The binder in this study covers a patch of short strands and connecting loops on a BclA C-terminal domain-containing protein from Dictyobacter. The patch offers aromatic rings, small polar side chains and glycines that leave the backbone within reach. The starting design, a 94-residue minibinder, meets it with two helices and the loop between them.

The target sequence, which may be a single domain of the protein: MAFETNGPLTSGFTHTPGSANVIVAATGVYKIDFSTQTTQPSQFTVFDNGTPIPGTSYGSFGGSQLNHGEVIVSLTAGDDVTLVNHTSLTAVDLQTDTGGTTPVINAALDLERLS

The starting binder: SREAFFNKVNSEYNGIQEEVRNEFPEAKGYSAKDLKDKEILKKALAMEEFEDNFHSDMMALVAEYEAGNVSPKEFFAEMRKIMKKQKKKLKAAI

This is the structural model for those sequences.
């Protein structure tokens, strides 16, 4: 189970068909790495079971810039981990119909258990 | 250049956030399930508020920069003022 990425169109956003949450198999301390690229200013935060994990937010204020975060978090078996474009941000510009042009949006999420 | 400017802005912003998190290590990196201690939970929630408010104030500053009302030098001076303001609120909430 993994959060995958690199596709040219993975938004850190809200609706990436290929994106999946990560279910934690074992309780432990994890290193979480993520990278996002959006067309608009953004702030990304790691959520656990729909609740933001404190101290995991990374922001980007210029368009088309890489936003990379690396955090160490404690997780419990069964936790549902997601990377979320936090609500205080302007909307990530995604193509919503056939007439739109969207910038390429990349997102990657990696978890490595440390203990 | 514009790109270089915002690369520096992002680096400084995220560096500030990392420094603040390191000052309050008991309030970072935990999910809500793991925050059984009311004091730690209080600090964690205050950290979330800091992160949200700092970002919100930065967005307003970026808008002033985009409007041509703030030079790059003034931007970083204002950014430090925002950080001091929000960190003071965080300390008071903890």

Binder helix 1 runs past target Q65, F61 and Y58, the loop reaches target P54, and helix 2 returns past target Q43 to F61. Each candidate mutates the working design, meaning the best binder so far, and is compared with it. Every structure and outcome here comes from computation, and nothing was measured.

## Candidate 1: Q17M

Q17M ranks far worse than the starting design. The helix 1 glutamine only grazes target Q43 and S57. Methionine settles against S57, while the backbone of binder E51 loses its hydrogen bond to target Q43. A nonpolar side chain may be a poor neighbor for these polar groups, even when it makes closer contact.

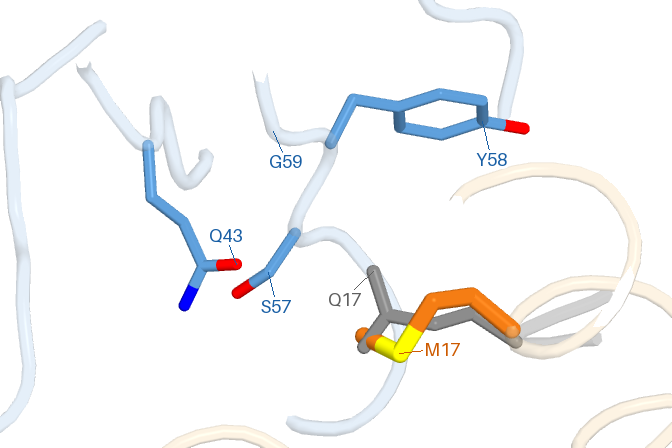
Q17M beside target Q43, S57 and Y58, with the old side chain in gray, the new one in orange and target residues in blue. Dashes in these pictures mark polar contacts in a single prediction; the description keeps to bonds found in a majority of the models.

## Candidate 2: N10F/G29M

N10F/G29M is predicted to impair binding severely. On helix 1, N10 hydrogen-bonds to target S60, Q65 and the backbone of F61, while G29 in the binder loop pairs backbone to backbone with target P54. The mutant cannot be placed reliably on the target. Losing the asparagine's amide or the glycine's flexibility could each be responsible.

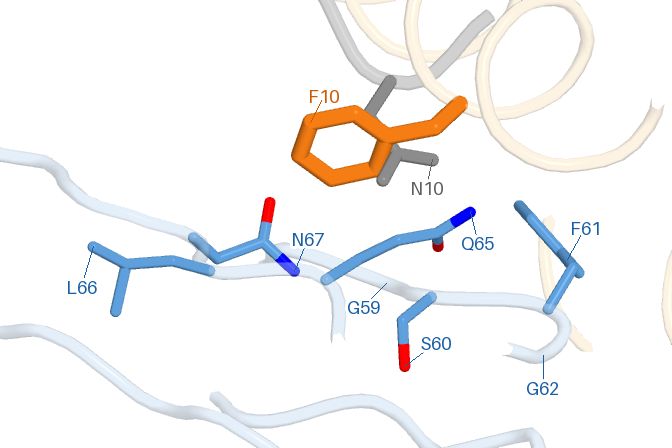
N10F among target S60, F61, Q65 and N67.

## Candidate 3: E18W

E18W is predicted to be harmless but brings no gain, so the starting design stays. The helix 1 glutamate lies against target Y58 and hydrogen-bonds to it, whereas tryptophan hardly reaches it. Hydrogen bonds also rearrange around target S64 and Q65. The glutamate's contact seems dispensable, or else those shifts make up for it.

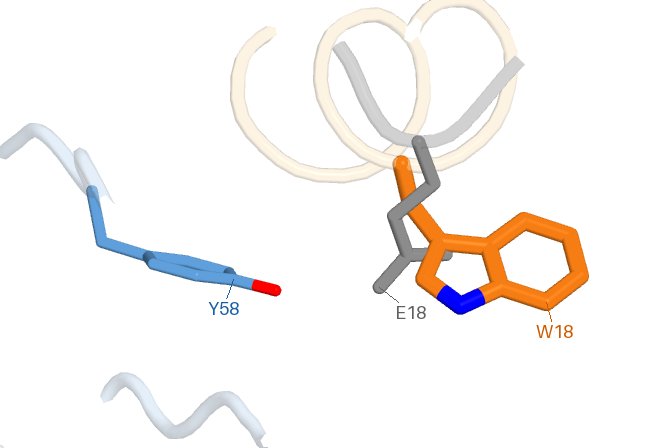
E18W next to target Y58.

## Candidate 4: Y13E

Y13E is computed to be highly unfavorable. The helix 1 tyrosine rests on target G59 and F61 and hydrogen-bonds to Q43. With glutamate, no dependable bound structure emerges. A flat ring suits a glycine surface beside a phenylalanine, and glutamate probably gives up that fit while putting a charge in a sheltered spot.

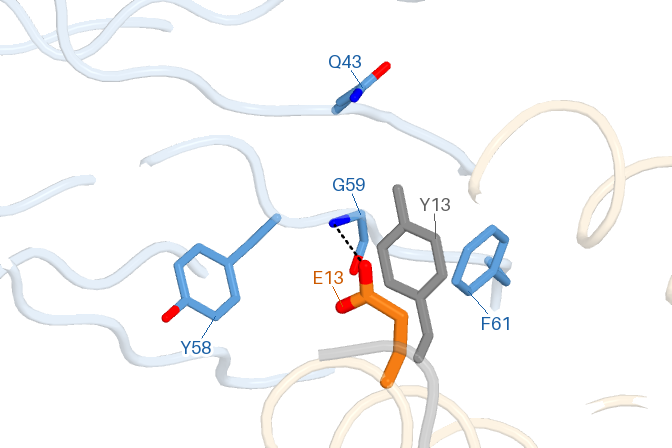
Y13E with target Q43, G59 and F61.

## Candidate 5: K28Y/H55F

K28Y/H55F ranks better and becomes the working design. In the binder loop, K28 only brushes target P54 and G55, but tyrosine lies against G55 and V71 and hydrogen-bonds to the backbone of I72. On helix 2, H55 contacts target Q43 and F61, and phenylalanine extends that footprint to S42 and T87. Binder M47 also comes to rest on target G55, as binder R21 loses its packing there.

Both new rings appear to cover more of the target, but since they arrive together, neither can claim the gain alone.

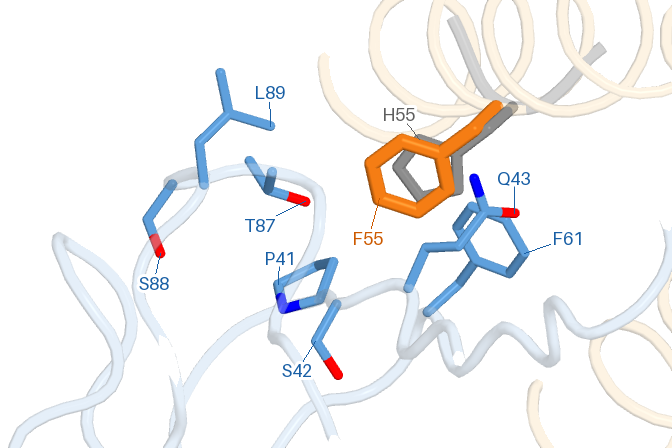
H55F among target S42, Q43, F61 and T87.

## Candidate 6: N14A/F55T

N14A/F55T is expected to reduce affinity sharply. On helix 1, N14 leans on target Y58 and hydrogen-bonds to the backbone of G59, which an alanine side chain cannot do. Threonine is much smaller than the binder's F55 ring, which spans target S42, Q43, F61 and T87. The modelled complex is too uncertain to read, and either loss might explain the drop.

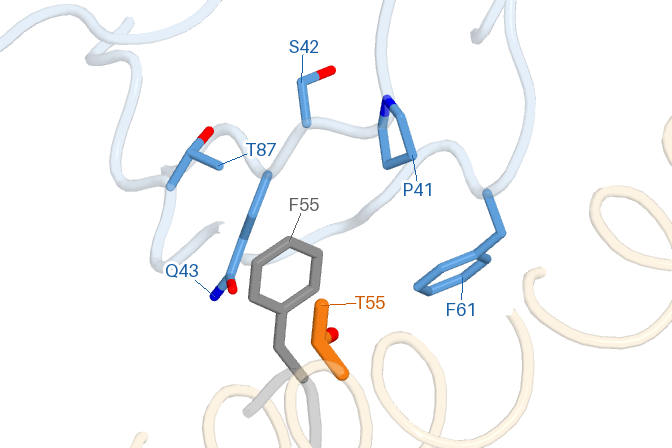
F55T facing target S42, Q43, F61 and T87.

## Candidate 7: E51G/F55S

With E51G/F55S, the binder ranks far worse. On helix 2, E51 hydrogen-bonds to the target backbone at G55, T56 and S57. Glycine deletes that side chain and tends to loosen helices, while serine removes the ring one turn along. No trustworthy placement results, plausibly because the helix has lost much of its contact face.

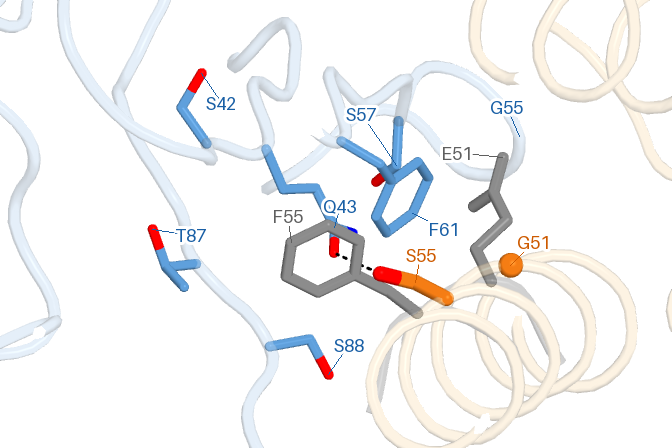
E51G and F55S opposite target Q43, G55, S57 and F61.

## Candidate 8: Y13R

Y13R is predicted to be very harmful. Arginine can donate hydrogen bonds, but it is flexible and charged where tyrosine lays a rigid ring over target G59 and F61. The binder's position becomes uncertain, as it does with glutamate. That both charges fare badly suggests this site prefers a neutral aromatic side chain.

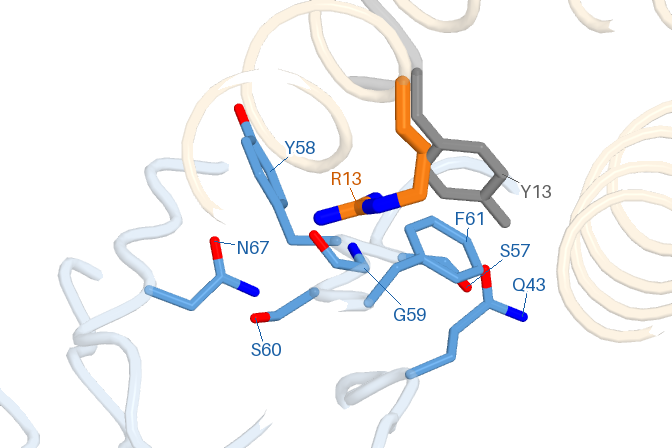
Y13R, laid onto the earlier design's pose, near target Q43, G59 and F61.

## Candidate 9: Y13Q/N14Y

Y13Q/N14Y ranks far below the working design. The pair roughly swaps a ring and an amide on helix 1, removing both the tyrosine that covers target G59 and F61 and the asparagine that bonds to the G59 backbone. New contacts cannot be assigned with confidence, but similar groups apparently do not serve in the reverse order.

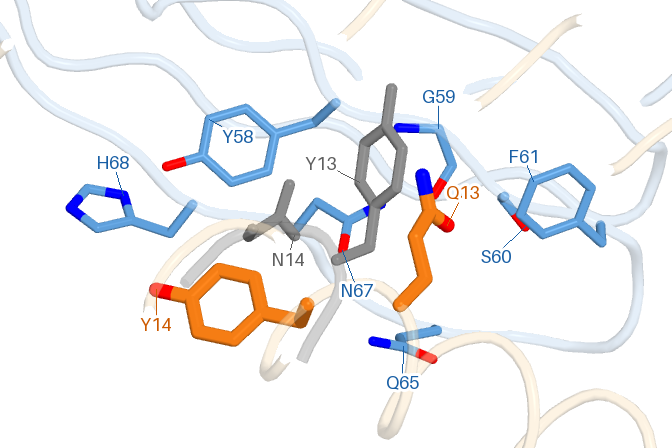
Y13Q and N14Y alongside target Y58, G59, F61 and N67.

## Candidate 10: Y28L/Y30W

Y28L/Y30W is computed to be unfavorable. Leucine merely skims target P54 and G55, giving up the tyrosine's contact with V71 and its bond to the I72 backbone. Binder position 30 touches the target only lightly with either ring. Binder G29 also loses its backbone bond to target P54, and binder M47 and E51 lose contacts. The loop seems less well seated, though either mutation could contribute.

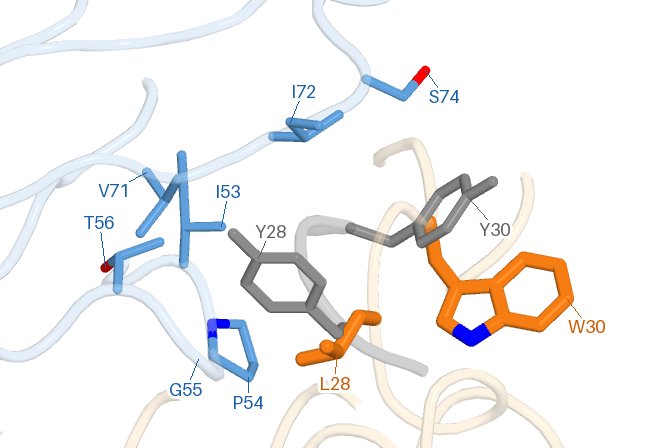
Y28L and Y30W near target P54, G55, V71, I72 and S74.

## Candidate 11: K33R

K33R is predicted to improve binding and joins K28Y/H55F in the working design. This loop position sits at the rim of the interface, where lysine grazes target T76 and arginine grazes target N49. Elsewhere, binder R21 regains its packing against target G55. The charge is unchanged, and these small shifts do not clearly explain the gain.

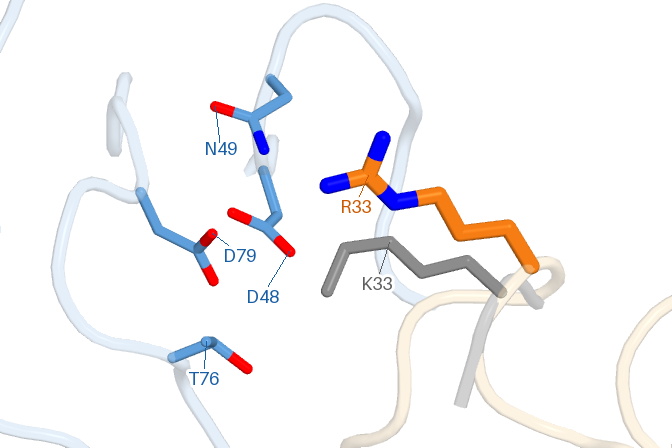
K33R near target D48, N49, T76 and D79.

## Candidate 12: N10L

A large loss of affinity is expected from N10L. Leucine is close to asparagine in size and fits against target S60, Q65 and N67, but it cannot keep the hydrogen bonds to S60, Q65 and the F61 backbone. Farther along helix 1, E18 loses hold of target Y58. Filling the space appears to be a poor substitute for pairing with its polar groups.

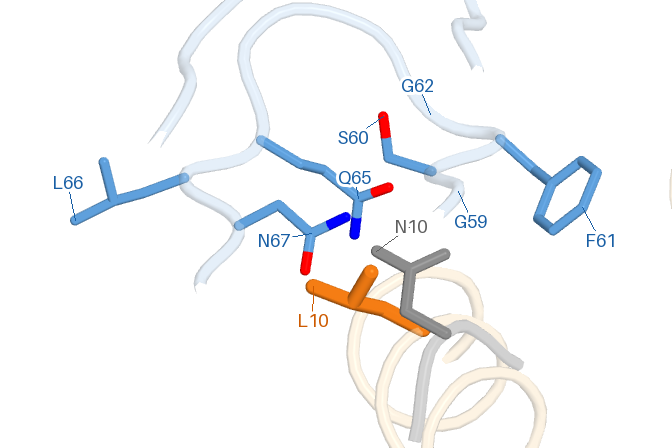
N10L surrounded by target S60, F61, Q65 and N67.

## Candidate 13: R33K/F55Y

R33K/F55Y ranks far worse. Lysine returns to its light contact with target T76, undoing the last accepted mutation. Tyrosine stays against target S42, Q43 and F61 and adds a hydrogen bond to the S42 backbone, but no longer rests on T87. In the binder loop, Y28 loses packing with target I72, and G29 its bond to target S74. The reversion probably explains part of the drop, and the added hydroxyl may fit poorly despite finding a partner.

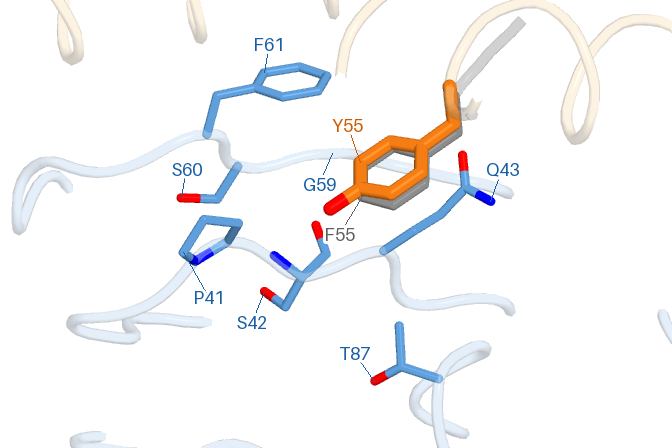
F55Y beside target S42, Q43, F61 and T87.

## Candidate 14: N14M

N14M is predicted to be strongly harmful. Methionine still lies against target Y58 but lacks the asparagine's bond to the G59 backbone. Binder N7, N10 and E18 also lose hydrogen bonds, while binder Q17 and R21 gain bonds to the backbone of target S57. The short amide may help hold helix 1 in alignment.

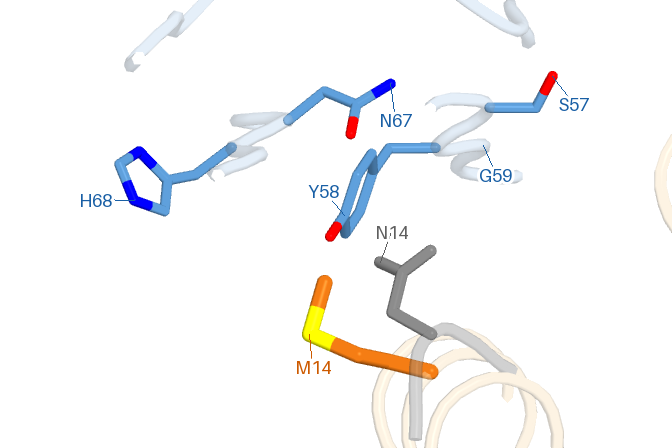
N14M with target S57, Y58, G59 and N67.

## Candidate 15: N14Y

On its own, N14Y is computed to be very unfavorable. Tyrosine keeps contact with target Y58 but loses the G59 backbone bond, and the binder shifts on the surface. Binder V9 comes away from target F61, and binder E18 from target Y58. As with methionine, the missing bond is a likely cause, perhaps compounded by bulk.

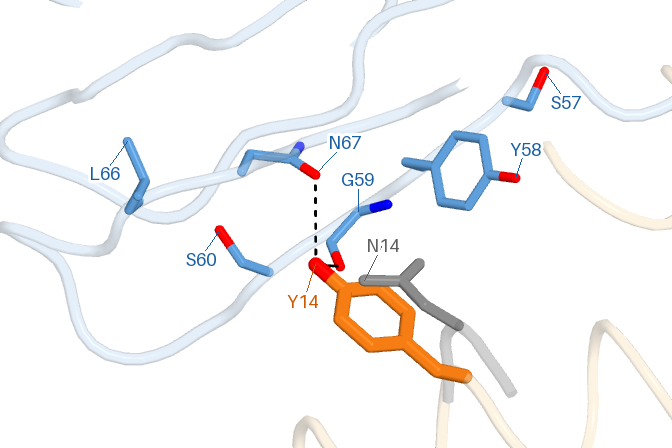
N14Y next to target Y58, G59 and N67.

## Candidate 16: R21Q/F55Y

R21Q/F55Y is predicted to impair binding greatly. On helix 1, R21 lies along target G55 and Y58 and hydrogen-bonds to Y58 and the backbones of G55 and E70. The shorter glutamine keeps the bonds to G55 and Y58 but loses the packing and the reach to E70. Tyrosine again trades contact with target T87 for a bond to the S42 backbone, and binder Y13 loses its bond to target Q43. The share due to each mutation is unclear.

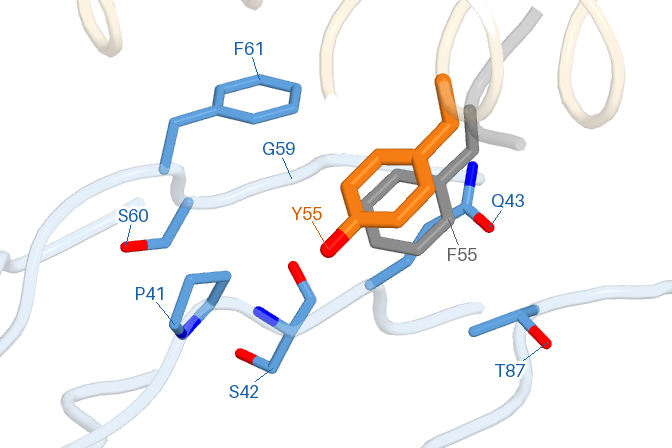
F55Y among target P41, S42, Q43, F61 and T87.

## Candidate 17: N14F/D52E

N14F/D52E ranks much worse than the working design. Phenylalanine meets target Y58 without bonding to the G59 backbone. On helix 2, D52 hydrogen-bonds to target H86, whereas the longer glutamate only brushes target Q43. The single mutations at binder position 14 make phenylalanine a likely cause, but D52E may add to the loss.

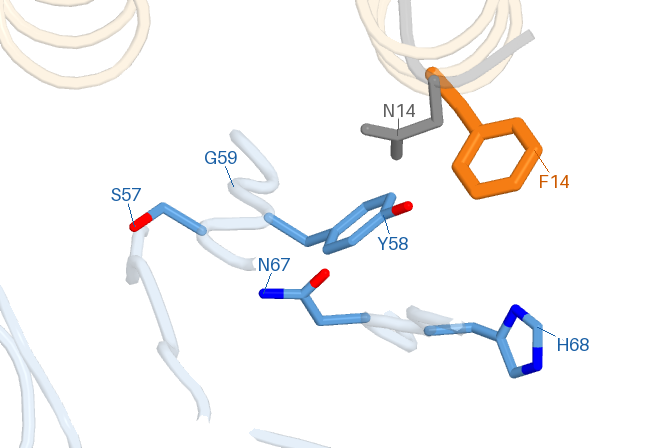
N14F facing target S57, Y58, G59 and N67.

## What the target wants

The best design is candidate 11, which carries K28Y/K33R/H55F. It ranks far better than the start, and its interface is predicted with confidence.

Its sequence: SREAFFNKVNSEYNGIQEEVRNEFPEAYGYSARDLKDKEILKKALAMEEFEDNFFSDMMALVAEYEAGNVSPKEFFAEMRKIMKKQKKKLKAAI

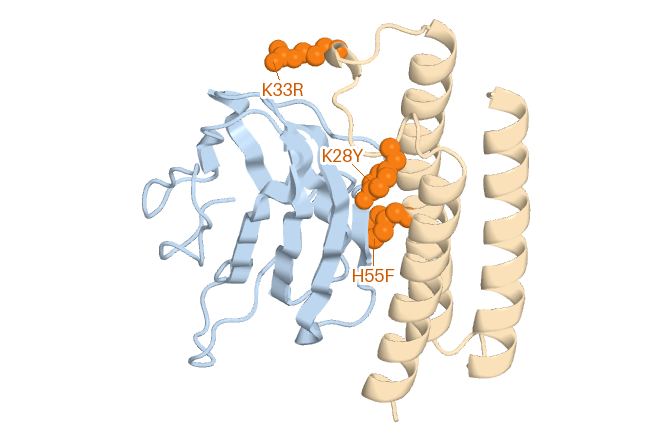
The final complex, with the target in pale blue, the binder in pale orange and the side chains changed by K28Y/K33R/H55F as orange spheres.

On binder helix 1, the predictions favor short amides that reach the target backbone: N10 at target F61, with further bonds to S60 and Q65, and N14 at target G59. Between them, binder Y13 supplies a neutral ring over target G59 and F61. Glutamine is preferred to methionine at binder position 17, while position 18 tolerates tryptophan.

In the binder loop and helix 2, the predictions favor Y28 against target V71 and I72 together with F55 between target F61 and T87, plus arginine over lysine at position 33. Binder F6, V9, M58, M59 and V62 complete a hydrophobic cradle for target F61, though none is varied here. Binder R21, G29, E51 and D52 all make hydrogen bonds and look worth keeping, with the caveat that each is changed only alongside another residue.

The changes to avoid, by these predictions, are hydrophobic or aromatic replacements for the asparagines at binder positions 10 and 14, a charge at 13 and, on the evidence of paired mutations, small or hydroxyl-bearing side chains at 55. On this surface, extra packing is not expected to repay the loss of a well-placed hydrogen bond to the target backbone.